Engineer: This site on an XRE family transcriptional regulator mixes greasy helical surface with polar and charged side chains. How does a nanobody cover the one without burying the other unpaired?

Target: MFLRSDVFHRLLHNKQMTLLDFMKEAHCSPLTLVKALSGKDVVQSSTRFRWAQALGCSVMDIFVTRWK

Starting nanobody: EVQLVESGGGLVQAGDSLRLSCTASGRLSSDRLTAWFRQAPGKEREFVSVIPWEILTTDYADSVRGRFSISADSAKNTVYLQMNSLKPEDTAVYYCAVFQSEPIGGSGEPGLKIHWGQGTQVTVSS

A model of the two together, with the target as the first chain:
Amino acid sequence: MFLRSDVFHRLLHNKQMTLLDFMKEAHCSPLTLVKALSGKDVVQSSTRFRWAQALGCSVMDIFVTRWK
Amino acid sequence: EVQLVESGGGLVQAGDSLRLSCTASGRLSSDRLTAWFRQAPGKEREFVSVIPWEILTTDYADSVRGRFSISADSAKNTVYLQMNSLKPEDTAVYYCAVFQSEPIGGSGEPGLKIHWGQGTQVTVSS
Repeated sequence: MFLRSDVFHRLLHNKQMTLLDFMKEAHCSPLTLVKALSGKDVVQSSTRFRWAQALGCSVMDIFVTRWK
Repeated sequence: EVQLVESGGGLVQAGDSLRLSCTASGRLSSDRLTAWFRQAPGKEREFVSVIPWEILTTDYADSVRGRFSISADSAKNTVYLQMNSLKPEDTAVYYCAVFQSEPIGGSGEPGLKIHWGQGTQVTVSS
């Protein structure tokens, strides 16, 4: 699934989280973050779930099945 | 306006080293990520390495881990890619990119911006 970048950054702003705070909270590597932000498929469901949990939202709030 | 200037590409032989530079100017967030990507002819652009500016924790694609090293000079807003033990399969156009939230300074709706450099050619002959 592909990241909804606009929703992702809005949620970070609302929680006053930096990209670095997010990586720590989601246990996300800089590699994984950059790939998702550049429009690559986030294939692993566990990754999508951890990202949603870190932002206090559902997977479907920040991920879509195809690029918009 | 963010501008990225890449340099240091060239033609080398297998086993040689090169150092690429990416100098950034304009409105830069301290929460930015700087990354190197590369694109070989007929292939998709692929991730190479990344450095978050604030904490300088580095990461690499598996194909270059142990051979490439990314670093930053904060005084010059410059990120380097040291490429050692080069192989013909490393032949590509190398791009630097800056990932940051804009607008910077907290006014207006934040959004992701990806700023790309023009690319620098690296050719490794066998």

Analyst: We can compare mutants, numbering each chain sequentially. All structures and binding effects here are computed, not measured.

Engineer: Does swapping Gly108 to Leu in the binder's CDR3 improve or worsen binding?

Analyst: It improves predicted binding and becomes the template. Neither residue holds a steady contact, so the effect may be indirect. Binder Leu33 gains target Met23 and Pro30, although a salt bridge to target Arg10 disappears.

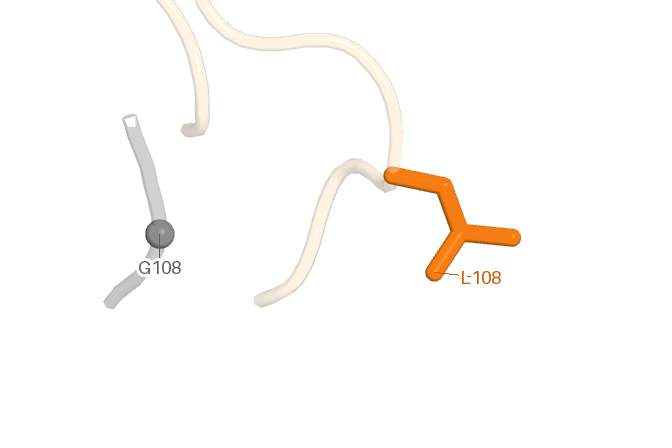
Gly108 to Leu, with no target residue near enough to draw; close-ups show old side chains gray, new ones orange and target residues blue. Only one of the repeated predictions is pictured each time, with dashes for its possible hydrogen bonds; the discussion ignores those that don't recur across predictions.

Engineer: Would Leu112 to Ser, also in CDR3, be preferred over the template?

Analyst: Yes, it is predicted to bind better, and we carry it forward. Leucine lies against target Phe8, His9 and Leu19, while serine has no steady partner. Those lost contacts don't explain the gain.

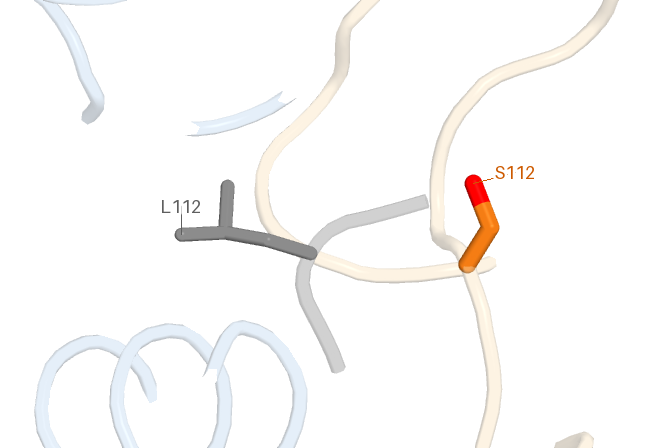
Leu112 to Ser, with no target residue within drawing range.

Engineer: If I drop the mutant pairing Thr57 to Phe in CDR2 with Ser101 to Tyr in CDR3, do I miss a better binder?

Analyst: No, predicted binding falls sharply. Threonine grazes target Pro30, and phenylalanine finds no lasting contact. Position 101 leaves target Leu19 for His9. The tyrosine may be too bulky, but either swap could be responsible.

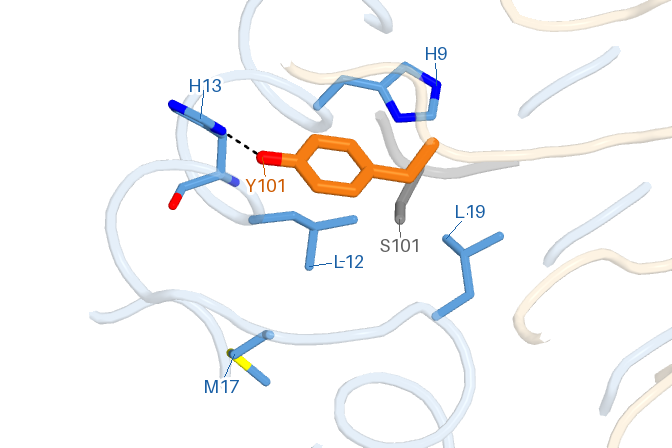
Ser101 to Tyr, beside target His9, Leu12, His13, Met17 and Leu19.

Engineer: Does Gln100 to Leu in CDR3 favour binding or disfavour it?

Analyst: Neither, the prediction suggests, so the template stays. Both side chains only brush target His9 and Leu19, so the added greasiness probably has little to bury against.

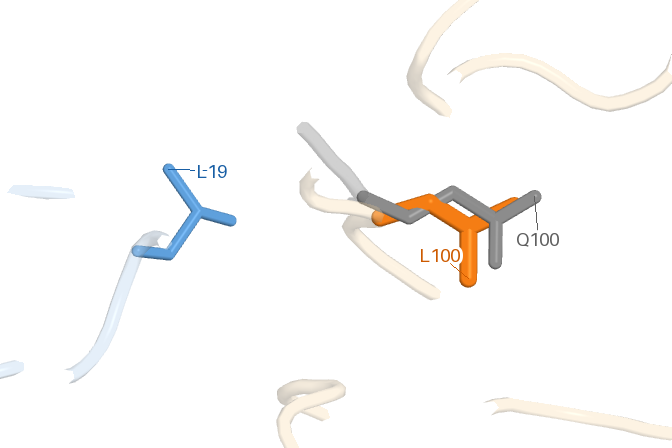
Gln100 to Leu, near target Leu19.

Engineer: Hypothetically, would Leu33 to Lys in CDR1 make the binder worse or better?

Analyst: Far worse, as modelled. The leucine nestles among target Leu19, Met23, Pro30, Leu33 and Val34, and with lysine no reliable binding arrangement emerges. Burying a charge in that hydrophobic patch is probably too costly.

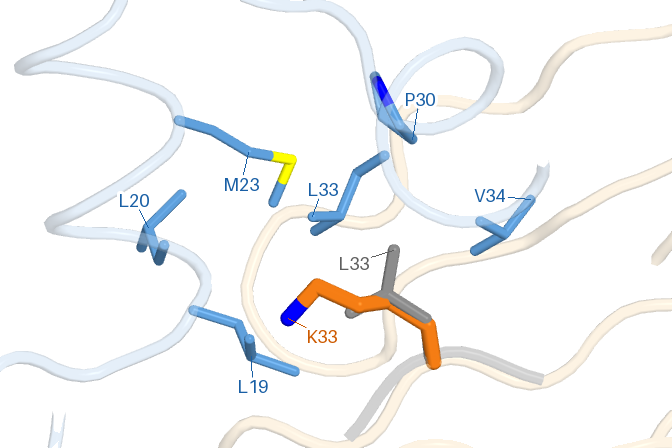
Lys replacing binder Leu33, overlaid on the earlier pose amid target Leu19, Met23, Pro30, Leu33 and Val34.

Engineer: Can you tell me whether Phe99 to Tyr in CDR3 helps or hurts?

Analyst: It hurts predicted binding badly. Phenylalanine rests on target Val34 and Leu37. Tyrosine keeps Leu37 but trades Val34 for Leu19, and binder Leu33 loses target Met23 and Pro30. The extra hydroxyl seems to disturb a snug nonpolar fit.

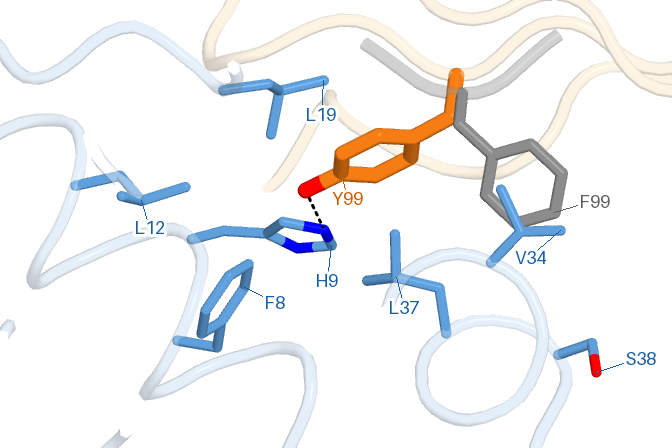
Phe99 to Tyr, with target residues including Leu19, Val34 and Leu37.

Engineer: Would Val50 to Ser with Asp59 to Arg, both in CDR2, beat the template?

Analyst: No, the template is predicted to bind far better. Its valine covers target Pro30 and Val34, and its aspartate touches target Leu31. The mutant cannot be placed with confidence. Lost hydrophobic cover or the long, positive arginine could be to blame.

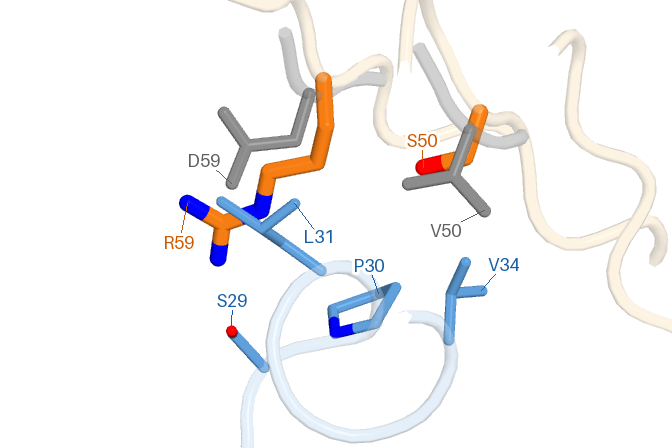
Val50 to Ser and Asp59 to Arg, near target Ser29, Pro30, Leu31 and Val34.

Engineer: Would skipping Asp59 to Ile mean missing a better binder?

Analyst: No, computed binding declines. Isoleucine keeps target Leu31 and adds Pro30, but binder Val50 loses target Val34 and binder Phe47 loses target Lys35. A local gain apparently unsettles the neighbours.

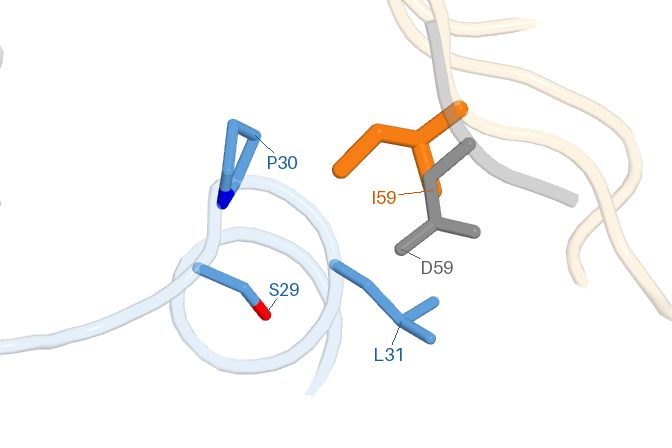
Asp59 to Ile, beside target Ser29, Pro30 and Leu31.

Engineer: Is Lys113 to Leu in CDR3 favourable or unfavourable?

Analyst: Favourable in the prediction, and it joins the template. Lysine has no stable partner, whereas leucine settles against target Phe8, His9, Leu19 and Leu37, a largely nonpolar surface that plausibly suits it. Binder Ile114 also gains target Leu37, and binder Trp116 reaches target Ser38.

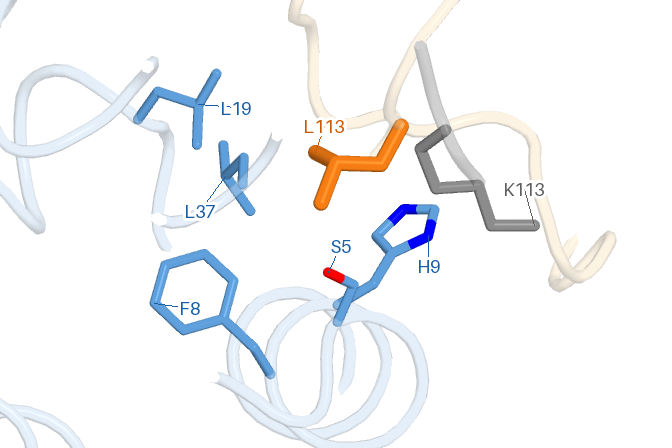
Lys113 to Leu, with target Ser5, Phe8, His9, Leu19 and Leu37.

Engineer: Suppose we swap that neighbour, Ile114 to Ala. Worse or better?

Analyst: Worse, by prediction. Alanine hardly reaches target Leu37, which isoleucine covers. Binder Leu113 also loses target Leu19, and binder Leu108 loses a contact it has by now with target His13. The larger side chain may brace the loop.

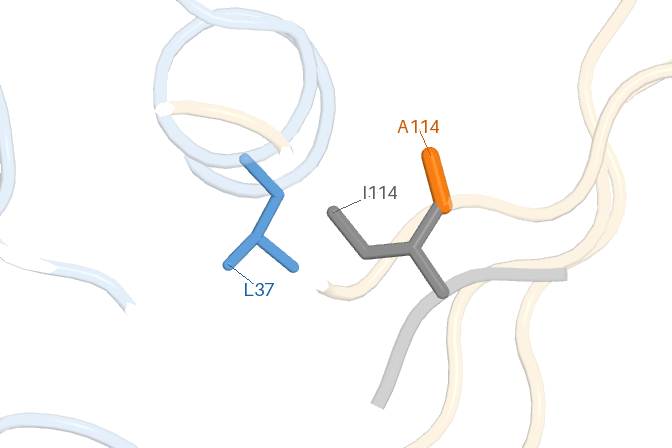
Ile114 to Ala, next to target Leu37.

Engineer: Does Ser101 to Val together with Leu108 to Phe improve or worsen binding?

Analyst: It improves modelled binding, so both enter the template. Valine sits against target Leu19, which serine now only skims. Leucine touches target His13, while phenylalanine spans His9, Arg10 and His13 and makes a backbone hydrogen bond with His13. Binder Glu102 also gains a hydrogen bond to target His9. Aromatic rings often suit histidine and arginine, but neither swap can take sole credit.

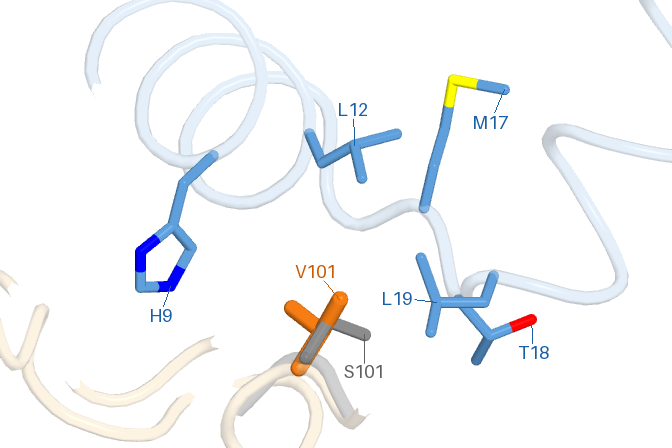
Ser101 to Val, among target His9, Leu12, Met17, Thr18 and Leu19.

Engineer: Would Gln100 to Asn plus Ser112 to Thr be preferred over that template?

Analyst: No, expected binding is much weaker. Position 100 shifts its faint contact from target Leu19 to His9, and position 112 stops grazing His9. Binder Glu102 loses its hydrogen bond, and binder Leu33 loses target Met23. These conservative swaps may shift the loop, though their effects can't be separated.

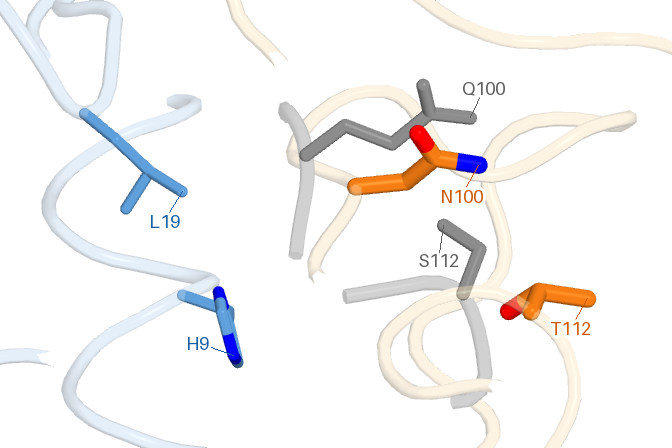
Gln100 to Asn and Ser112 to Thr, near target His9 and Leu19.

Engineer: If I leave out Phe99 to Ile, am I passing up a better binder?

Analyst: No, predicted binding drops steeply. Isoleucine only skims target Val34 and Leu37, where the ring sits firmly, and binder Leu33 loses target Met23 and Val34. Taken with the tyrosine mutant, this suggests the position needs both phenylalanine's shape and its nonpolar character.

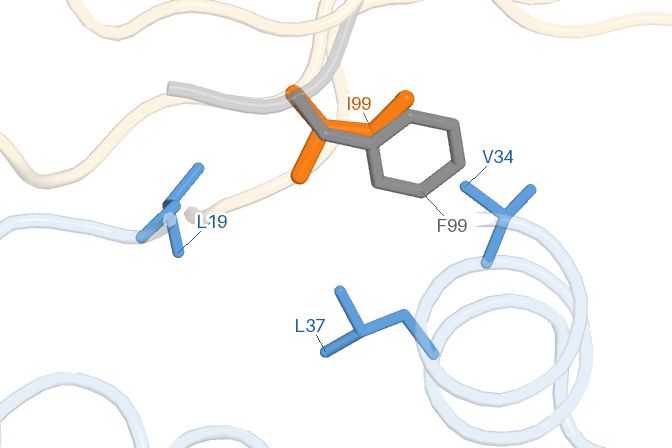
Phe99 to Ile, with target Leu19, Val34 and Leu37.

Engineer: Does Leu33 to His favour binding or disfavour it?

Analyst: It strongly disfavours predicted binding. Leucine contacts target Leu19, Met23, Pro30 and Val34, while histidine yields no trustworthy complex. Since histidine is usually uncharged, the patch seems to reject polarity as well as charge.

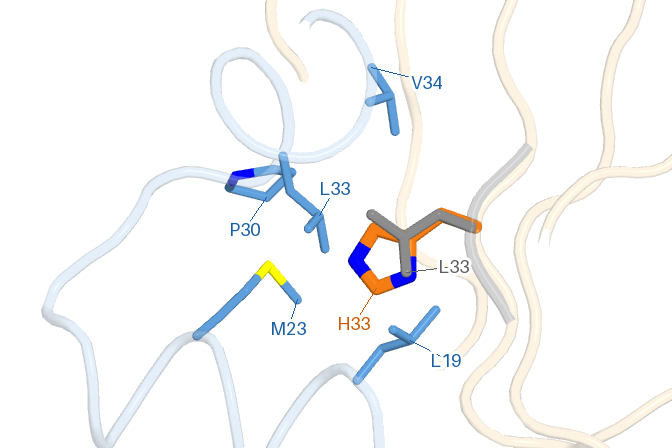
His replacing binder Leu33, overlaid on the earlier pose amid target Leu19, Met23, Pro30, Leu33 and Val34.

Engineer: Would Ile104 to Val with Leu113 to Tyr, both in CDR3, make things worse or better?

Analyst: Worse, as computed. Valine gives up isoleucine's contact with target Gln16. Tyrosine keeps target His9 but leaves Leu37 for Ser5 and Asp6. Binder Glu102 and Phe108 lose their hydrogen bonds too. Either swap might be loosening the loop.

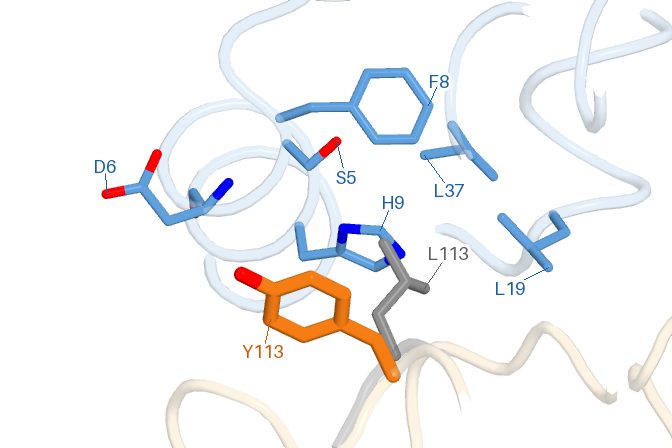
Leu113 to Tyr, with target residues including Ser5, Asp6, His9 and Leu37.

Engineer: Does Ser112 to Glu improve or worsen binding?

Analyst: It worsens predicted binding. Both residues merely graze target His9, but binder Gly106 loses a backbone hydrogen bond with target His13, and binder Val50 loses target Leu31. Since serine also beats leucine, a small residue may suit the loop here.

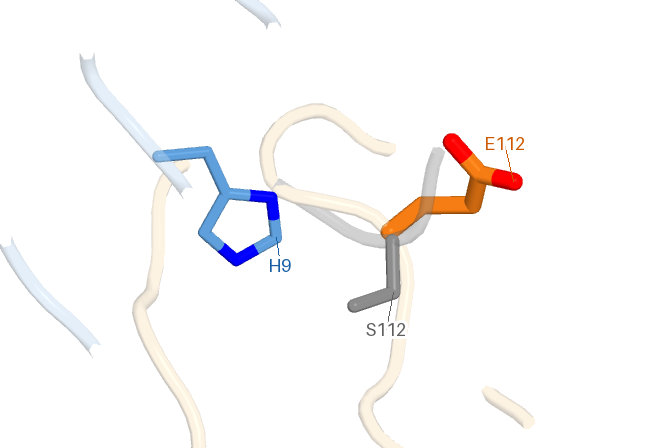
Ser112 to Glu, near target His9.

Engineer: Which design comes out best overall?

Analyst: The template carrying Val101, Phe108, Ser112 and Leu113. It is predicted to bind far better than the starting nanobody, with a confidently modelled interface.

Its sequence: EVQLVESGGGLVQAGDSLRLSCTASGRLSSDRLTAWFRQAPGKEREFVSVIPWEILTTDYADSVRGRFSISADSAKNTVYLQMNSLKPEDTAVYYCAVFQVEPIGGSFEPGSLIHWGQGTQVTVSS

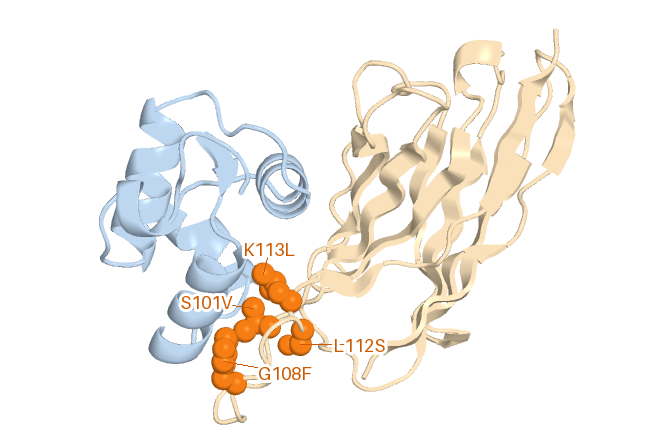
The final complex, target pale blue and binder pale orange, with side chains changed from the start as orange spheres.

Engineer: So what does this target want from a binder?

Analyst: The predictions favour a closely fitted hydrophobic core. Binder Leu33 covers target Leu19, Met23, Pro30 and Val34, while binder Phe99, Leu113 and Ile114 gather around target Leu37. Framework Phe37 and Phe47 join binder Val50 on target Val34. Binder Val101 on target Leu19 and Phe108 along target His9, Arg10 and His13 are favoured as a pair. Polar contacts complete the interface, with binder Glu102 meeting target His9 and binder Glu44 meeting target Lys40.

On the binder, the predictions favour keeping Ser112 small and Asp59 in place. They argue against polar residues at 33, against tyrosine or isoleucine at 99, and against trimming 114.